Scientist: The target is a cold-shock protein from Actinomycetes.

Target sequence: MQGTIATFDPATRTGTLLLDDGSELAFGADAFARSGLRLLRLGQRVSIEAEPGGVVRQVKIPGIA

Starting minibinder: MSSEERRRIQKKAYKEILREAERLLRKISPDVERKVERIKDILVKYDDYVGTDVAQRLINLLQSGKATRKSIRNRLKALARIAESEIRRLEQ

In silico complex, binder last:
Amino acid sequence: MQGTIATFDPATRTGTLLLDDGSELAFGADAFARSGLRLLRLGQRVSIEAEPGGVVRQVKIPGIA
Amino acid sequence: MSSEERRRIQKKAYKEILREAERLLRKISPDVERKVERIKDILVKYDDYVGTDVAQRLINLLQSGKATRKSIRNRLKALARIAESEIRRLEQ
């Protein structure tokens, strides 16, 4: 599923994203680390892998398939 | 045009965007979608001065299929933070 970065704290490497249905998910440093990304920018489009219950496992740049 | 004049116009563009975002944040109303068009109009007005990456990220935040009051507020806050960051960068 896809969303847009709403907050990102570079010190803690945590943040939140907005899904296209309007819901908000938090992501932690582990999910960011699994991405391989150096940074996330506010307003950036991302693809996420989440577990049941809304726990974000990984954040990725969309469109690579 | 001088580089200082261009930077002044760039800063003006982001200040207008920030002002509109803050105005909308003070009162989230049912017609917010129509009011969001004002921010898009600013992007068109300053097309040559707002960077392509910044413009795309602002558009990403403005686009919504099913917006809640909370998600609209969070989108506008993020948009305001982007504009503030660009103003600070241009003032250095």

Colleague: All structures and binding outcomes here are computed, not measured.

Scientist: The first mutant carries D53E and R81N. Binder D53, in helix 3, forms a salt bridge with target R41, and binder R81, in helix 4, rests on target L42. True or false: these edits are predicted to favor binding.

Colleague: False; they are predicted to disfavor it, so the starting design remains the baseline. E53 only grazes target R41, and N81 hardly reaches target L42. Either weakened contact could be responsible.

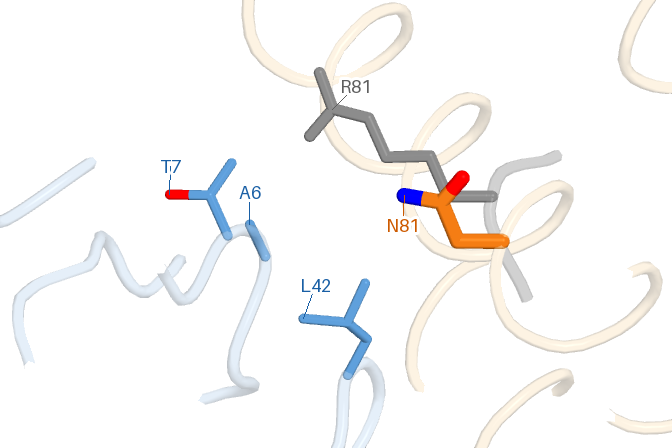
R81N near target A6, T7 and L42, with the old side chain gray, the new one orange and target residues blue. Throughout, dashed lines are the polar contacts of just the one model drawn; the description keeps to bonds found in a majority of the models.

Scientist: In helix 4, binder A78 sits against target A6, and binder R81 against target L42. Characterise the predicted outcome of A78I with R81M.

Colleague: Greatly impaired binding is predicted, and the baseline stays. The mutant has no reliable placement on the target, so there are no contacts to show which edit does the harm.

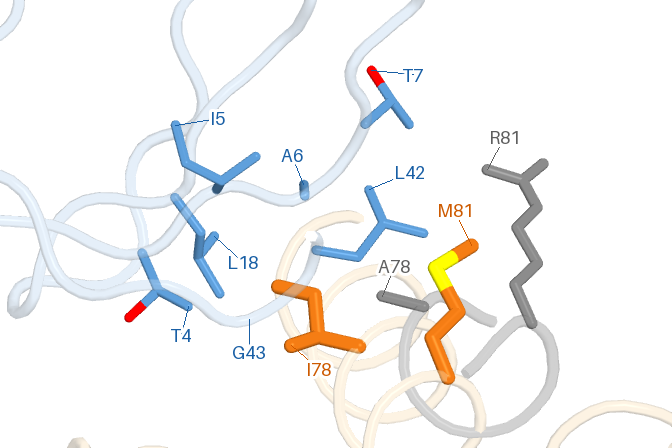
A78I and R81M, with target T4, A6, T7, L18 and L42.

Scientist: Binder R75, also in helix 4, lies against target L18. Could you say whether the binder is expected to attach better after R75W?

Colleague: Yes, it is expected to attach better, and this becomes the baseline. W75 covers target T4 as well as L18, and its broad ring probably shields their nonpolar surfaces better than arginine does. The binder also shifts. Its D53 loses the salt bridge to target R41, while its R57 leaves that same arginine to pair with target D20, lying against the like-charged target R45.

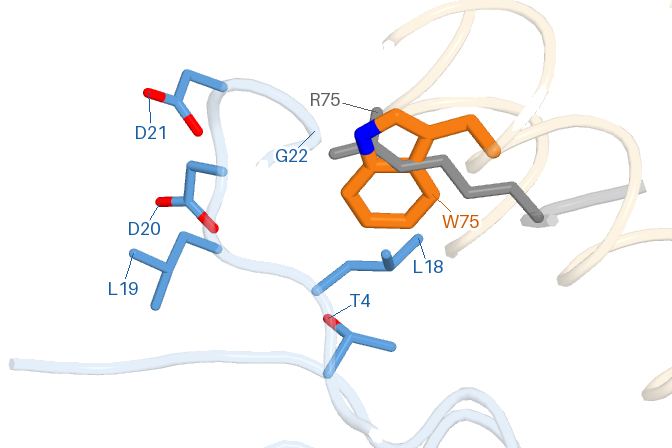
R75W, with target T4 and L18 through G22.

Scientist: Binder A78 now only brushes target A6 and L18. True or false: relative to the baseline, A78K is predicted to favor binding.

Colleague: False; it is predicted to disfavor binding strongly, and is dropped. No dependable bound structure emerges. A likely reason is the cost of stripping water from a charged lysine beside those nonpolar target residues.

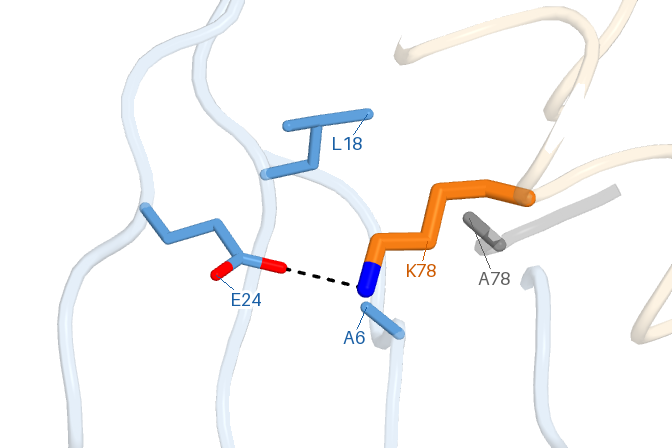
A78K, with target A6, L18 and E24.

Scientist: Further along helix 4, binder I82 contacts target L42 and G43, and binder E86 makes a salt bridge with target R41. Characterise the predicted outcome of I82K with E86K.

Colleague: Severely impaired binding is expected, so neither is kept. The binder's placement is uncertain, but adding positive charges near target R41 plausibly turns attraction into repulsion.

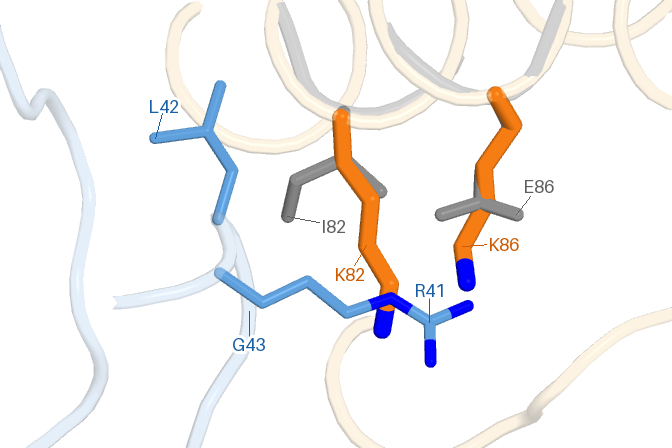
I82K and E86K laid onto the earlier design's pose, with target R41, L42 and G43.

Scientist: Binder N74, in helix 4, touches target L18 and hydrogen bonds to the backbone of target G22. Binder A78 grazes target A6 and L18. Is the binder predicted to attach better after N74Y and A78E?

Colleague: No, it is predicted to attach far less well, and the baseline holds. The complex cannot be modelled with confidence. Tyrosine may forfeit the backbone hydrogen bond, and glutamate may put charge against a nonpolar patch, but the effects cannot be separated.

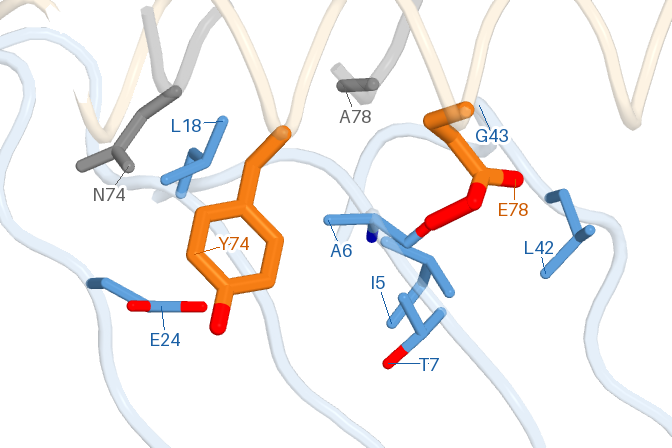
N74Y and A78E, with target A6, L18, E24 and L42.

Scientist: Binder L61, in helix 3, leans on target D21, and binder S71, in helix 4, on target G22. True or false: L61I with S71F is predicted to favor binding.

Colleague: False; predicted binding is much worse, and both are discarded. I61 keeps only a faint contact, with target D20. F71 spreads over target D21 and G22, and binder S85 meets target L42. Isoleucine's branching near the backbone may fit the helix poorly, or phenylalanine may suit this acidic turn badly.

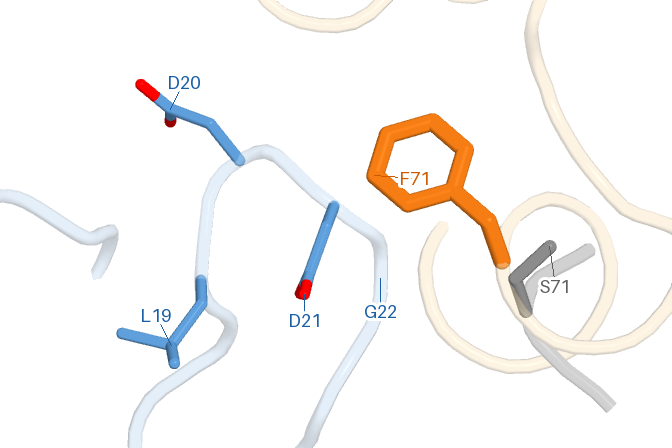
S71F, with target L19, D20, D21 and G22.

Scientist: Binder V54, in helix 3, just reaches target T4 and G43. Characterise the predicted outcome of V54G.

Colleague: Essentially unchanged binding is predicted, so the baseline keeps valine. G54 has no lasting target contact. Binder S85 settles on target L42, while binder R57 stops resting on target R45. The valine's light touch apparently contributes little.

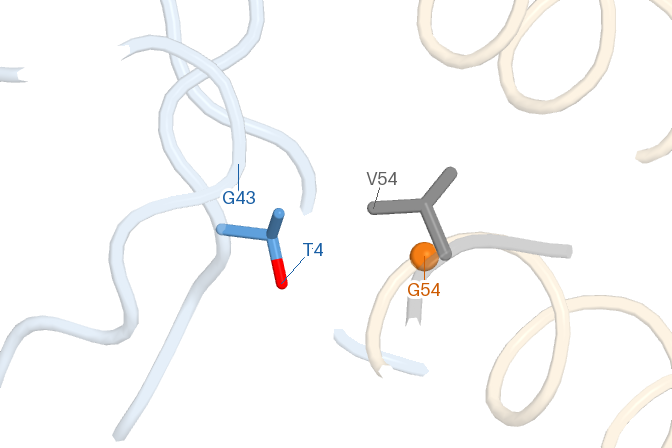
V54G, with target T4 and G43.

Scientist: Binder I82 lies on target L42 and G43, and binder E86 pairs with target R41. Could you say whether the modelled binder attaches better after I82N and E86Y?

Colleague: No, it is modelled to attach about as before, and the baseline stands. N82 hydrogen bonds to the backbone of target L42, Y86 makes no persistent contact, and binder W75 gains a hydrogen bond to the backbone of target D20. These bonds may offset the lost packing and salt bridge, so neither original residue seems indispensable.

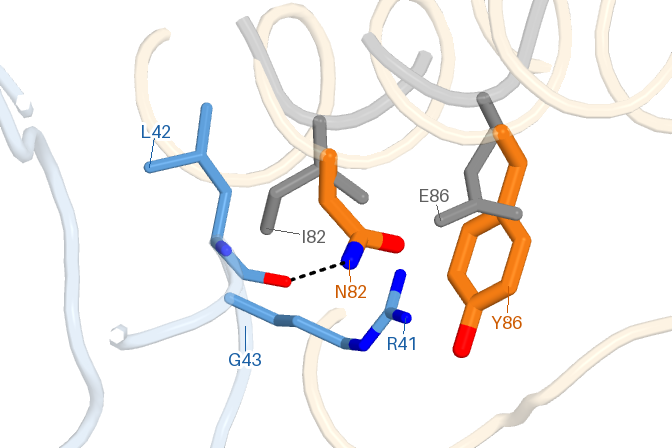
I82N and E86Y, with target R41, L42 and G43.

Scientist: Binder N74 touches target L18 and bonds to the target's G22 backbone, while binder R89, late in helix 4, sits near the like-charged target R41. True or false: N74W with R89E is predicted to favor binding.

Colleague: False; the pair is predicted to disfavor it heavily and is set aside. There is no trustworthy bound arrangement to inspect. Glutamate should relieve repulsion from target R41, which casts suspicion on the bulky tryptophan, though no mutant tests it alone.

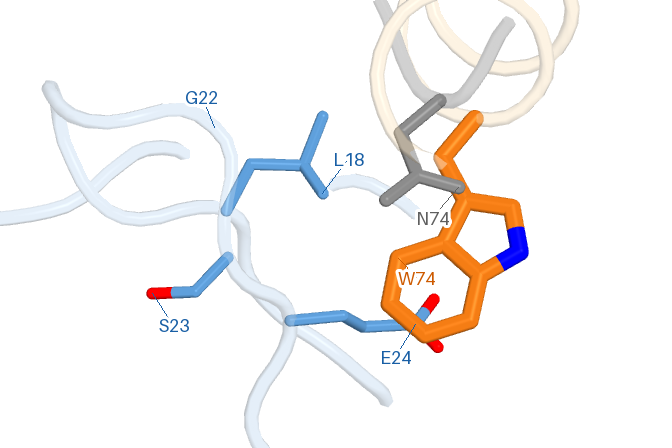
N74W, with target L18, G22, S23 and E24.

Scientist: Binder W75 covers target T4 and L18, and binder A78 skims target A6 and L18. Characterise the predicted outcome of W75E with A78M.

Colleague: Greatly impaired binding is predicted, leaving the baseline in place. The binder finds no convincing position. Trading the aromatic ring for a negative charge near target D20 is a plausible cause, although methionine may contribute.

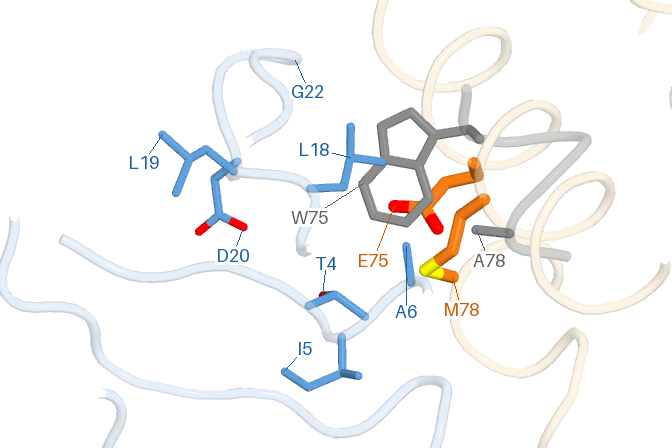
W75E and A78M, with target T4, A6, L18, D20 and G22.

Scientist: Binder L61 rests on target D21, and binder A78 lightly touches target A6 and L18. Is the binder expected to attach better after L61F and A78Y?

Colleague: No, it is expected to attach less well, and neither edit carries forward. F61 contacts target D21 and G22, Y78 reaches target T4, A6, L18 and G43, and binder R57 hydrogen bonds to target T4. But binder N74, W75 and I82 lose their packing against target L18, T4 and G43, respectively. The new rings may win their contacts by displacing useful neighbours.

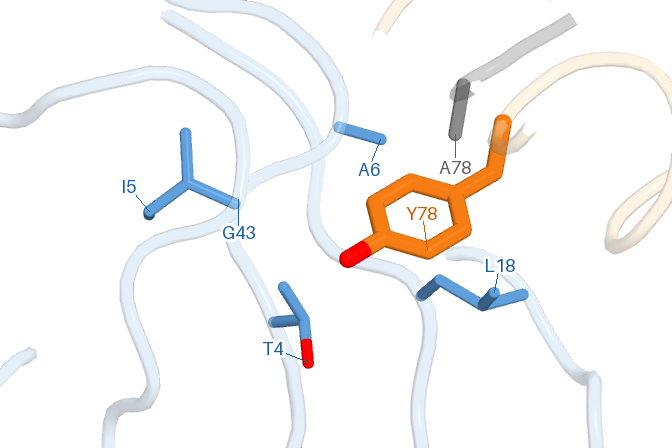
A78Y, with target T4, I5, A6, L18 and G43.

Scientist: Take the same binder residues, L61 on target D21 and A78 near target A6 and L18. True or false: L61F with A78G is predicted to favor binding.

Colleague: False; it is predicted to disfavor binding, so the baseline stays. F61 remains on target D21, and G78 has no stable contact. Binder S85 and R89 pick up target L42 and R41, respectively, but binder N74 again leaves target L18 and binder W75 leaves target T4. The repeated losses hint at the shared L61F, though glycine could also loosen the helix.

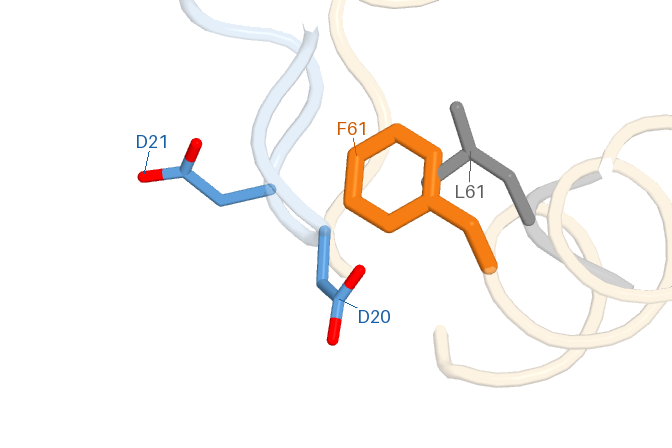
L61F, with target D20 and D21.

Scientist: Binder R57 forms a salt bridge with target D20 and lies along target R45, while binder R89 is near target R41. Characterise the predicted outcome of R57K with R89K.

Colleague: Impaired binding is predicted, and both arginines stay. K57 keeps the salt bridge but loses contact with target R45, and K89 still faces the positive target R41. The charges are preserved, so arginine's reach or flat end group probably matters at one or both positions.

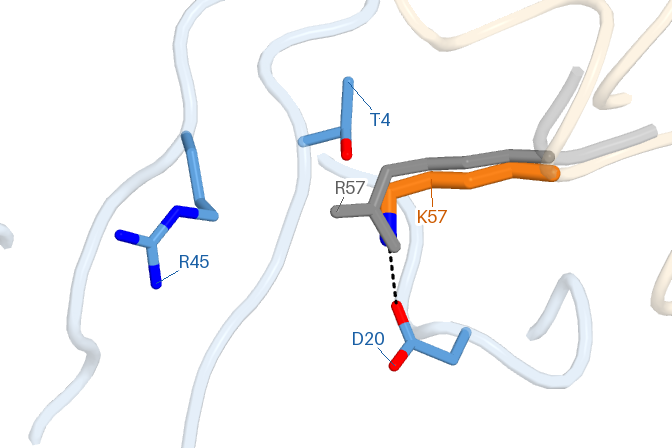
R57K, with target T4, D20 and R45.

Scientist: Binder V50, in helix 3, has no regular target contact, and binder A78 grazes target A6 and L18. Could you say whether the binder is predicted to attach better after V50I and A78L?

Colleague: Yes, it is predicted to attach better, and both edits join the baseline. L78 nestles against target T4, I5, A6 and L18, while I50 still makes no consistent contact and binder R81 comes off target T7. Leucine probably fills space that alanine leaves empty, without a charge or a rigid ring, though V50I may help too. Isoleucine and methionine at 78 appear in mutants that fare badly, so either shape matters or their partner edits are to blame.

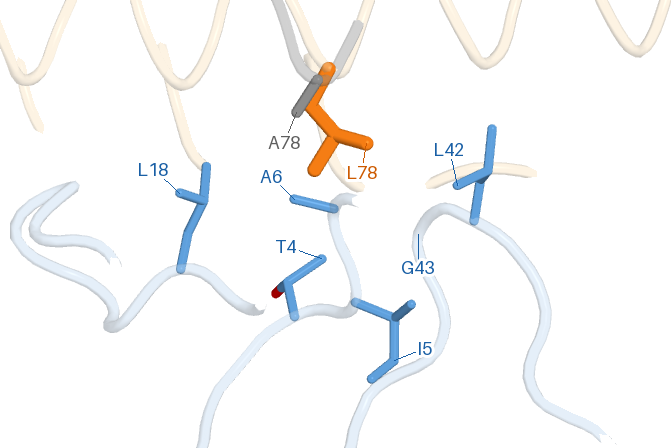
A78L, with target T4, I5, A6 and L18.

Scientist: Binder L58, in helix 3, makes no sustained contact with the target. True or false: relative to the new baseline, L58F is predicted to favor binding.

Colleague: False; it is predicted to disfavor binding and is dropped. F58 does not engage the target either. Binder V54 gains contact with target G43, but binder W75 loses target D20 and binder L78 loses target I5. The larger side chain may disturb how the binder's helices sit together.

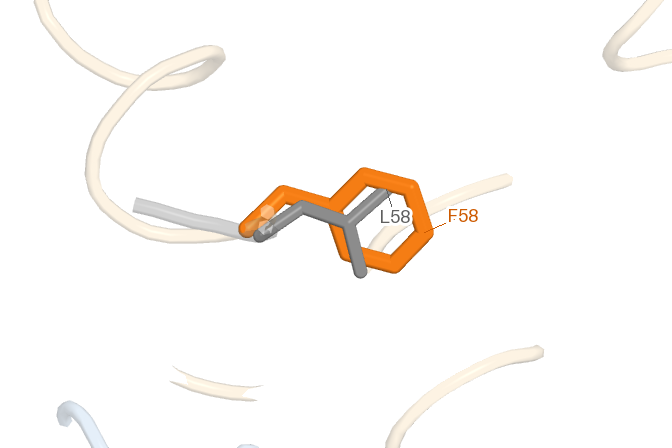
L58F, with no target residue close enough to be drawn.

Scientist: Neither binder D41, in helix 2, nor binder S85, in helix 4, steadily touches the target. Characterise the predicted outcome of D41A with S85E.

Colleague: Roughly unchanged binding is expected, and the baseline is retained. A41 stays out of the interface, and E85 only brushes target L42, probably too lightly to matter.

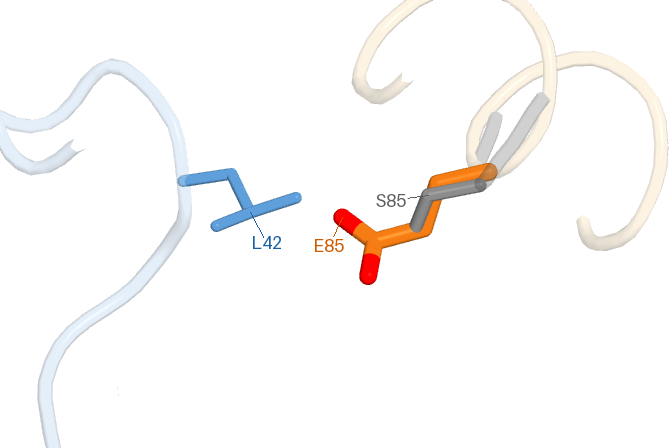
S85E, with target L42.

Scientist: Binder I28, in a loop, and binder Y49, in helix 3, also lack lasting target contacts. Is the binder predicted to attach better after I28L and Y49P?

Colleague: Yes, it is predicted to attach better, and this mutant becomes the baseline. Neither new residue engages the target, but binder I50 now meets target G43 and binder R81 returns to target T7. Proline might reshape the helix beside I50, or leucine might adjust internal packing. The contacts do not settle which.

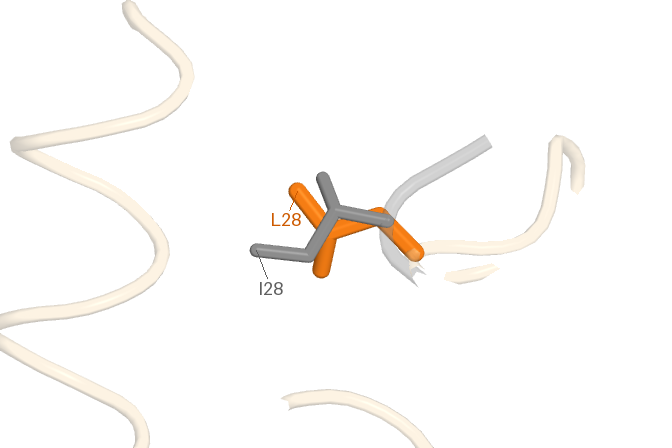
I28L, with no target residue near enough to be drawn.

Scientist: Which design is best overall?

Colleague: The one carrying I28L, Y49P, V50I, R75W and A78L. It is predicted to bind far better than the starting design, with a confidently modelled interface.

Final sequence: MSSEERRRIQKKAYKEILREAERLLRKLSPDVERKVERIKDILVKYDDPIGTDVAQRLINLLQSGKATRKSIRNWLKLLARIAESEIRRLEQ

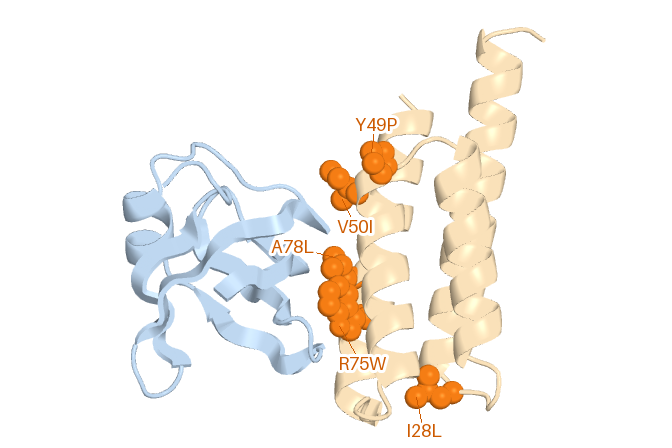
The whole final complex, with the target pale blue, the binder pale orange and side chains that differ from the start as orange spheres.

Scientist: What does this target want from a binder?

Colleague: The predictions favor nonpolar side chains from helix 4 lying across the target's strands. The clearest case is tryptophan at binder position 75, covering target T4, L18, D20 and G22. Leucine suits position 78, where it ends up on target I5 and A6. Beside them, binder N74 offers a compact amide to the target's G22 backbone, binder R81 rests on target T7, and binder I82 meets target L42, although a hydrogen-bonding asparagine seems tolerated at 82.

At the target's acidic turn, the favored design pairs binder R57 with target D20 and keeps binder L61 and S71 against target D21 and G22. Binder I50 adds a nonpolar contact with target G43, apparently helped by edits outside the interface.

The predictions argue against lysine at binder position 78 and phenylalanine at 58. Less certainly, because the edits come in pairs, they also disfavor aromatic rings at 61, 71 and 74, glutamate at 75 or 78, and added positive charge near target R41. Extra contacts appear useful mainly when they leave the existing packing around target T4 and L18 intact.